# Swapping side chains in an antibody against UreE

The target is urease accessory protein UreE 1 from *Pseudomonas syringae* pv. *tomato*.

Target sequence: MLILDRILGQASDPALADRLHDLSHAGQVETLSLSGSDIQRHRLRLASDRGTDCAIRLERHQQLRNGSVLMLDSQRAIVVQMQDQHYLDLLPRDSAAALELGYFAGNMHWAVRFAGDTLQIPLNGPEADYLERLAPMLADGRVRRA

Starting antibody Fv, numbered sequentially along each chain: VH: QVQLQESGPGLVKPSETLSLTCTVSGFSVSDSSWHWVRQAPGKGLEWLGVIFDDGDTEYNTPFTSRLTISVDTSKNQFSLKLSSVTAADTAVYYCARDRSGGLDHWGQGTLVTVSS VL: EIVLTQSPDFQSVTPKEKVTITCRASQSISSRVHWYQQKPDQSPKLLIKHASTLQSGIPSRFSGSGSGTDFTLTINSLEAEDAATYYCQQVYEYPLTFGQGTKLEIK

Predicted structure:
């Protein structure tokens, strides 16, 4: 199990870019895919995209970011990649439906975001589970998928 | 000031279990990773294992079946148990604090002799 | 598991001289090497982290360098108090391993 106990820099850093470019052409760059909650952690165990078992063991003052480089040697690099968050986009029919949708999403403890008239629900599980809970509002036209 | 102190029996009979405790002062045992390292008389350092702040452990390969490292947060201590000891386990045992992979504080060490 | 081989095993040195101790890894370990000093009848003391980062409170005469498989600890102007055994440690993967040690004595 590899030990990743410090952040060496960012993949965008000019000092690292040529080395990372060369390793990437050789197929020797591995990624650690982290969720938004995982990227806040200082200690976790996970496998890379190549199946390498890794132990992240950072001090509390260090903060992982998308593109953080955790390993860089002549044979490999290991780089953090933040997972894209998928959203379910919902468009309420009118102001009353928007209030009902907002209240419902708040009761469900969904960390929604707003884009104009669209309410966006982060999917932390199967989309079907969210649609099932929203079924009454979808069926009667108060809310539609955008 | 962080201080570590090993304690336990200095003499253990063959086939029995070696049991040591490291008492931590000036720092919470819950806020770091903790290692055991030993040194046979006249020999080099040998890493035994580590316990992390979440209770997960990693042990050196020859010890995976015999070694247990644990934490007692109520006493601010962590401990080592090494079962089925032989004369080859005679050594000075050190506890140490891990800081970004470096062992930056060490106990004084305690000699454990395995003898019939 | 990663084997670290130090050189020399033993060196008798004159004060004020430059001393170089090497550590060679059995595989590439990036810069993931630490150096420790152990004086007679004392616990080890961390000198250098990650090949070259000098720890707080360690005299500036100590320095480290290297990456990949070859690492060096340098004492630029040896003092009598530096008589000790020096160990490298790899922190690239579990299990952690130490070099066999290099003993420095004062002439």

All structures and outcomes here come from computer predictions, not from experiments.

## Trial 1: heavy F52A/light Y94W

Heavy F52 rests against target R57, while light Y94 touches target M1 and I3. The predicted effect of the swaps on binding is negative.

Heavy A52 only grazes the target, and light W94 shifts its packing to target I3 and R57. Either the lost heavy-chain ring or the bulkier light-chain ring could be responsible.

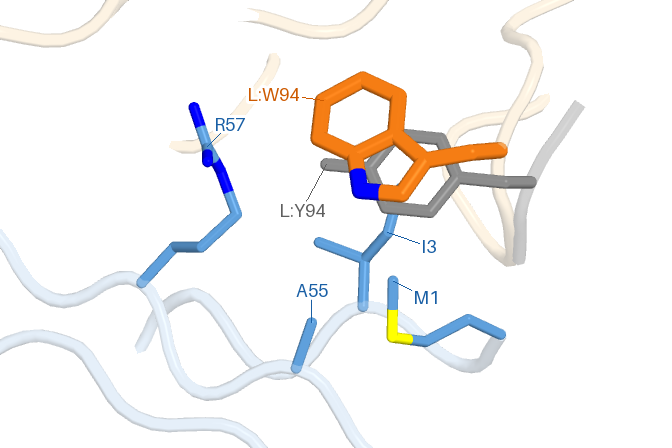
Light Y94W, with the old side chain in gray, the new one in orange, and target M1, I3, A55 and R57 in blue. Throughout, dashed lines are the polar contacts of just the one model drawn; the text goes by what most predictions agree on, which may be fewer bonds.

## Trial 2: light S30H/R32W

Light S30 touches target D73. Light R32 forms a salt bridge with target D5, hydrogen-bonds to the backbone of I3 and L70, and leans on M71. The prediction is that these swaps weaken binding greatly.

The antibody no longer settles into a reliable pose. Tryptophan cannot reproduce arginine's polar network, a likely cause, though the histidine may contribute.

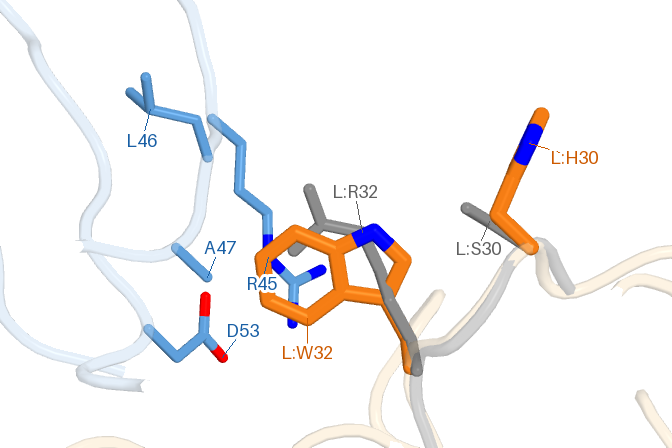
Light S30H/R32W with target R45, L46, A47 and D53, the old binder overlaid on the new pose.

## Trial 3: heavy S32D/light E93W

Heavy S32 just brushes target R43, and light E93 skims target M1, L2 and I3. With these swaps, the antibody is predicted to grip about the same.

Light W93 lies against target M1 and L2, while heavy D32 finds no lasting partner. The added packing brings no evident benefit.

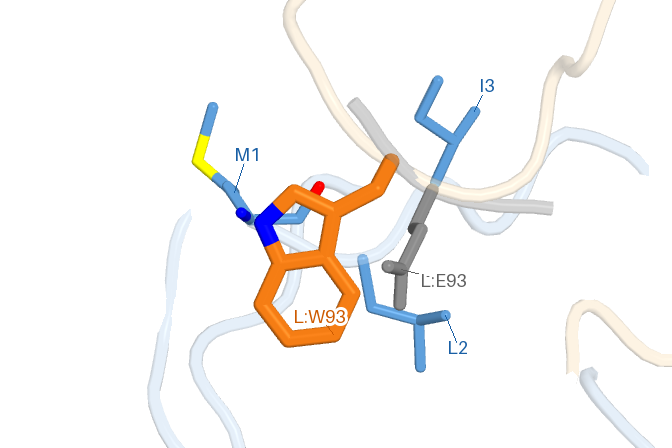
Light E93W beside target M1, L2 and I3.

## Trial 4: heavy S33D/R99Y

Heavy S33 hydrogen-bonds to target R43, and heavy R99 hardly reaches target E59. With both swapped, computed binding comes out stronger than for the starting design, so they are carried forward.

Heavy D33 now makes a salt bridge with target R43, and heavy Y99 packs against target R60 and hydrogen-bonds to it. Adding a negative charge and removing a positive one probably suits this arginine-rich surface.

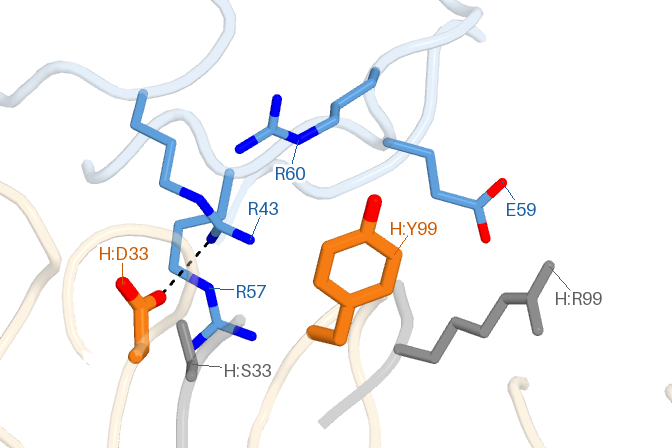
Heavy S33D/R99Y among target R43, R57, E59 and R60.

## Trial 5: heavy D98A/S100A

Let's talk about trimming heavy D98, which grazes target R43, and heavy S100, which sits against target E59. Predicted binding hardly changes, and neither swap is kept.

Heavy A100 still touches target E59. Heavy D33 loses its salt bridge with target R43, but new hydrogen bonds elsewhere may compensate.

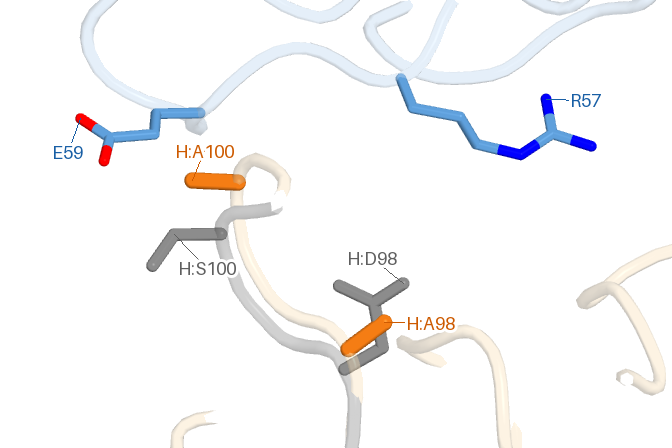
Heavy D98A/S100A near target R57 and E59.

## Trial 6: heavy S100A/light I29V

Heavy S100 touches target E59, whereas light I29 has no stable contact with the target. The modelled effect on binding is neutral, and the pair is dropped.

The alanine preserves the contact and the valine gains none, suggesting that the serine's hydroxyl is dispensable.

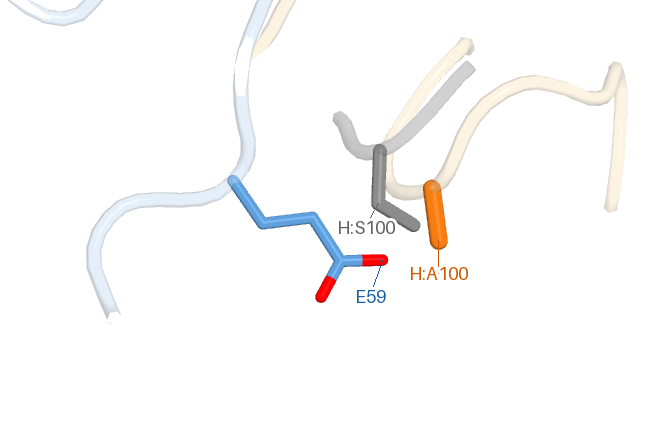
Heavy S100A next to target E59.

## Trial 7: heavy Y99Q/light Y92M

Heavy Y99 engages target R60. Light Y92 lies against target L2 and M71, hydrogen-bonds to R76, and pairs backbones with I3. The expectation is that these swaps leave binding about unchanged, so both tyrosines stay.

Heavy Q99 lets go of the target, while light M92 retains the packing and backbone bond. Neither tyrosine's side-chain hydrogen bonding appears essential.

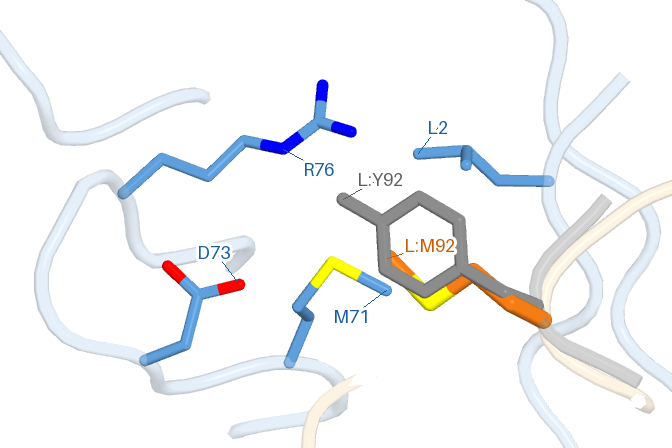
Light Y92M with target L2, M71, D73 and R76.

## Trial 8: light I29V/Y94E

Light I29 has no regular target partner, while light Y94 covers target M1 and I3. With these swaps, the modelled antibody grips far worse.

Light E94 keeps the same contacts, so they alone do not explain the drop. Since light I29V was tolerated in trial 6, the likelier cause is placing a charge against hydrophobic side chains.

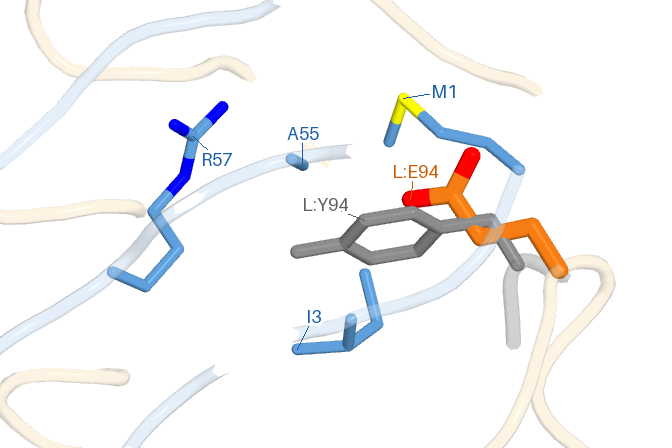
Light Y94E facing target M1, I3, A55 and R57.

## Trial 9: heavy Y99R/S100G

Heavy Y99 contacts target R60, and heavy S100 contacts target E59. After the swaps, predicted binding comes out about equal to that of the best design so far, which stands.

Heavy R99 brings a positive charge close to target R60, and heavy G100 makes only glancing contacts. New backbone hydrogen bonds to target R43 may offset the repulsion.

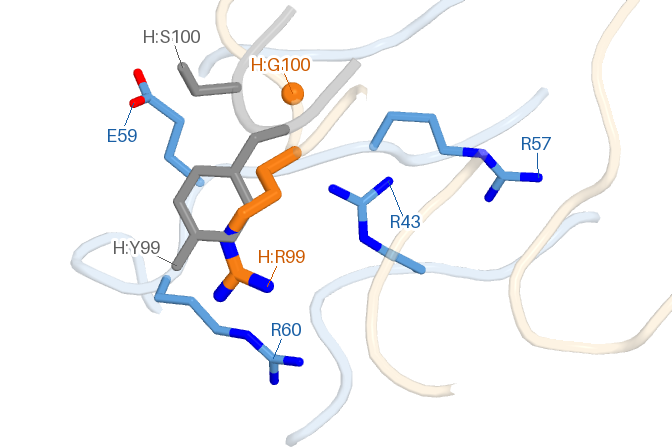
Heavy Y99R/S100G among target R43, R57, E59 and R60.

## Trial 10: heavy Y99R/light Y94W

Let's talk about replacing heavy Y99, which meets target R60, together with light Y94, which meets target M1 and I3. This is predicted to hurt binding.

Light W94 keeps those contacts, but heavy E58 loses its salt bridge to target R45, and light R32 its bond to target I3. Heavy R99 again sits near target R60. That was tolerated in trial 9, so tryptophan's bulk is the likelier problem.

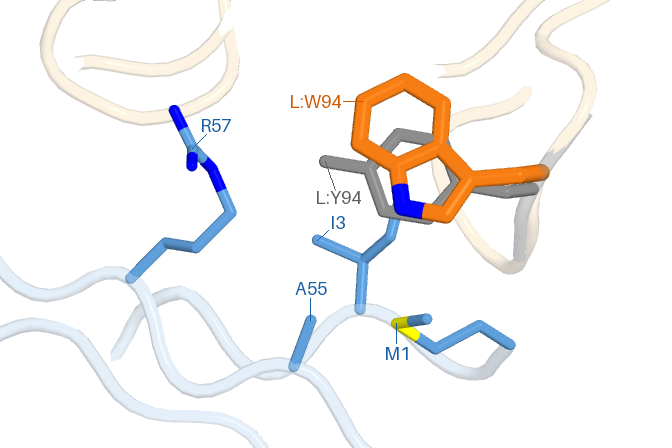
Light Y94W beside target M1, I3, A55 and R57.

## Trial 11: heavy D33Q/D53Y

Both heavy-chain aspartates form salt bridges with target R43. The computed effect of replacing them is strongly negative.

Heavy Q33 touches target R43 and R57, and heavy Y53 packs and hydrogen-bonds with target R41 and R43. These neutral contacts seem a poor substitute for charge pairing.

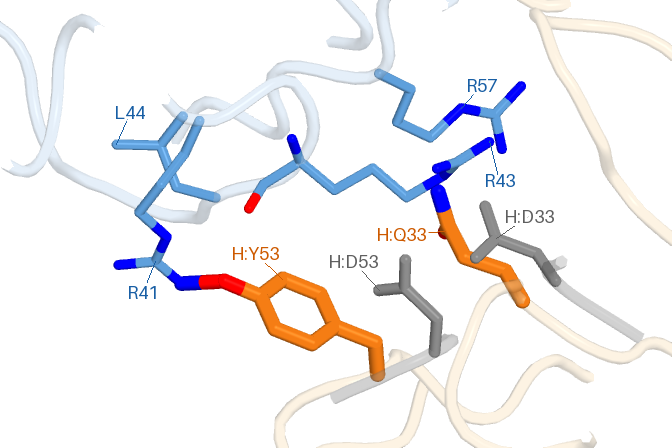
Heavy D33Q/D53Y with target R41, R43, L44 and R57.

## Trial 12: heavy F52D/light Y94F

Heavy F52 leans on target R57, and light Y94 on target M1 and I3. The prediction is that the swaps strengthen binding, making this the best design so far.

Heavy D52 touches target R43 and forms salt bridges with R45 and R57, while heavy D53 trades target R43 for H42. Light F94 keeps its contacts and adds target R57. An acid among arginines and a plain ring on a hydrophobic patch could both contribute.

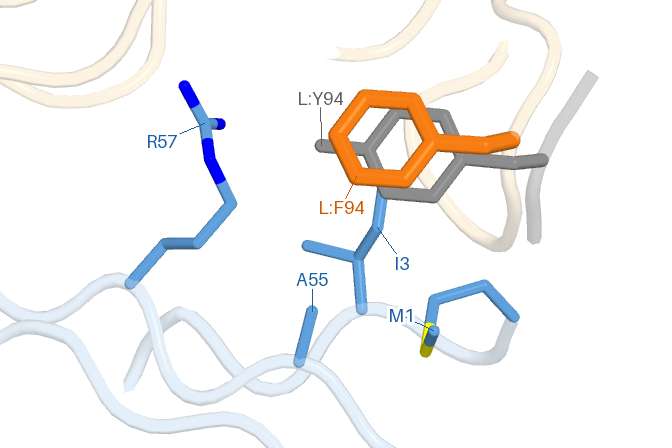
Light Y94F facing target M1, I3, A55 and R57.

## Trial 13: heavy D52L/light F94E

Heavy D52 pairs with target R45 and R57, and light F94 rests on target M1, I3 and R57. With these swaps, the antibody is expected to grip worse.

Heavy L52 merely touches target R57, and light E94 takes over the salt bridge to it. The acid and the hydrophobic group apparently cannot trade places.

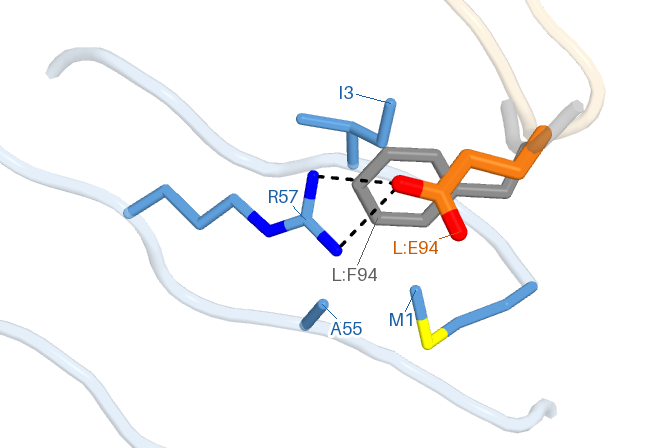
Light F94E near target M1, I3, A55 and R57.

## Trial 14: heavy D52F/S100A

Heavy D52 sits among target R43, R45 and R57, and heavy S100 against target E59. With both swapped, modelled binding comes out weaker than for the best design so far.

Heavy F52 packs against target M1 and R45 without salt bridges, while heavy A100 keeps its contact. The alanine was tolerated earlier, which points toward the lost charge.

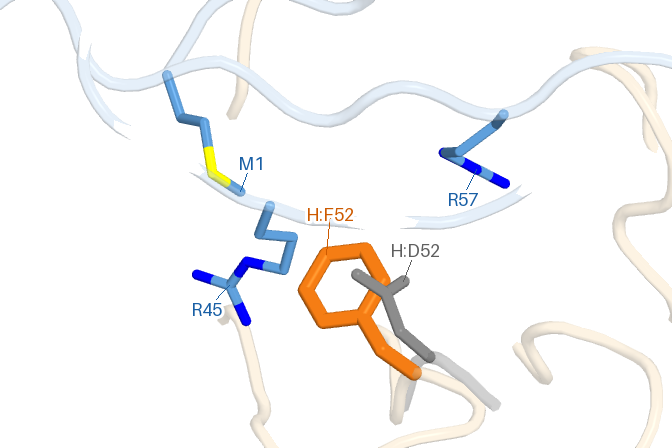
Heavy D52F with target M1, R45 and R57, the old binder overlaid on the new pose.

## Trial 15: heavy T57W/light E93F

Let's talk about enlarging heavy T57, which skims target R45, and light E93, which skims target M1, L2 and I3. This hurts predicted binding.

The backbone of heavy W57 hydrogen-bonds to target R45, and light F93 covers target M1 and L2. However, heavy D31 and D52 lose salt bridges to target R60 and R57, respectively, which may outweigh the gains.

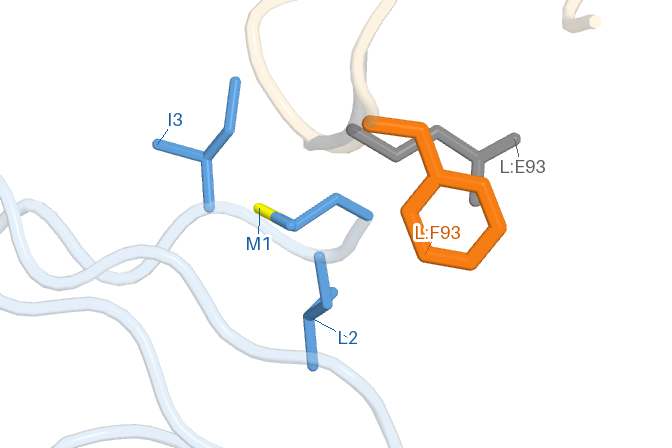
Light E93F beside target M1, L2 and I3.

## Trial 16: heavy S100A/light F94Y

Heavy S100 touches target E59, and light F94 touches target M1, I3 and R57. The predicted effect on binding is slightly negative.

Heavy A100 holds its contact, while light Y94 hydrogen-bonds to target R57 instead of packing against it. The site may mildly prefer a ring without the hydroxyl.

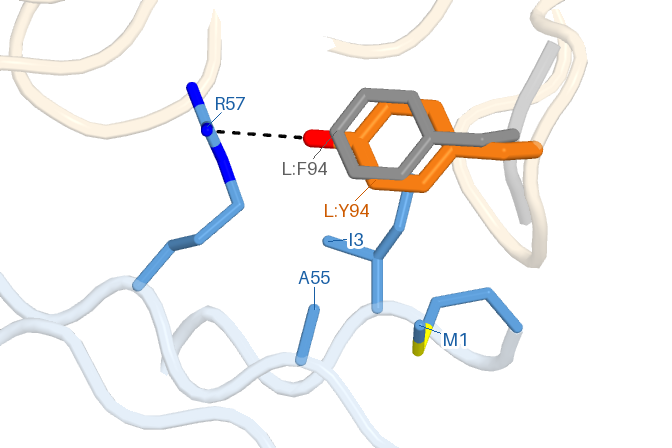
Light F94Y with target M1, I3, A55 and R57.

## Trial 17: heavy S100A/light S31D

Heavy S100 rests on target E59, while light S31 has no consistent target partner. The expectation is that these swaps strengthen binding slightly, and both are kept.

Light D31 forms a salt bridge with target R6, the probable source of the gain, as heavy A100 only grazes target E59. The benefit may be limited because light R32 now sits near target R6 and heavy D52 loses its salt bridges.

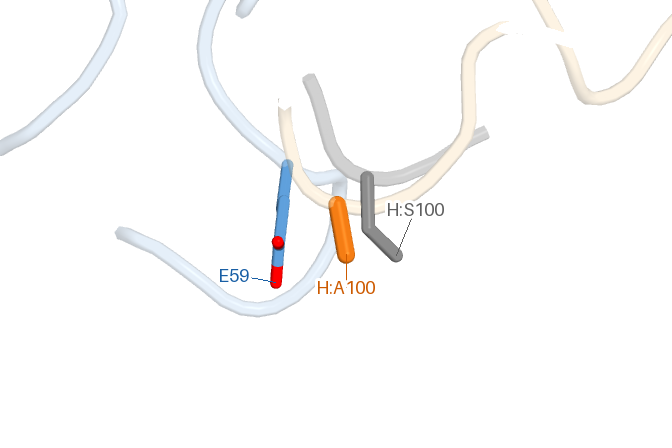
Heavy S100A beside target E59.

## The resulting design

The overall best comes from trial 17, carrying heavy S33D/F52D/R99Y/S100A and light S31D/Y94F. It is predicted to bind far better than the starting antibody, with a confidently modelled interface.

Final sequence: VH: QVQLQESGPGLVKPSETLSLTCTVSGFSVSDSDWHWVRQAPGKGLEWLGVIDDDGDTEYNTPFTSRLTISVDTSKNQFSLKLSSVTAADTAVYYCARDYAGGLDHWGQGTLVTVSS VL: EIVLTQSPDFQSVTPKEKVTITCRASQSISDRVHWYQQKPDQSPKLLIKHASTLQSGIPSRFSGSGSGTDFTLTINSLEAEDAATYYCQQVYEFPLTFGQGTKLEIK

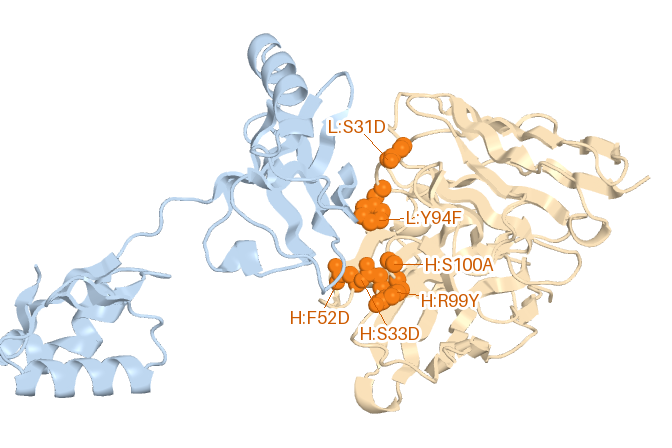
The whole final complex, with the target in pale blue, the binder in pale orange, and side chains that differ from the start as orange spheres.

## What this target wants

On the heavy chain, the predictions favor acids facing the target's arginines. In the final model, heavy D31 and D53 pair with target R60, heavy D33 with target R43 and R57, heavy D54 with target R41, heavy D56 and E58 with target R45, and heavy D98 with target R57. Aspartate also looks favored at heavy 52. Partners shift between designs, so overall charge may matter more than any single bridge.

On the light chain, they favor D31 and R32 opposite target R6 and D5, supported by light H50. Light 92 and 94 bond to the target's N-terminal backbone and suit hydrophobic side chains: tyrosine or methionine at 92, and preferably phenylalanine at 94.

Because the swaps came in pairs, these preferences are inferences. Heavy 99 and 100 look tolerant, and large rings at light 93 bring no evident gain. The predictions argue against neutralizing heavy D33 and D53 together, putting bulky rings at light 30 and 32, or placing glutamate or tryptophan at light 94.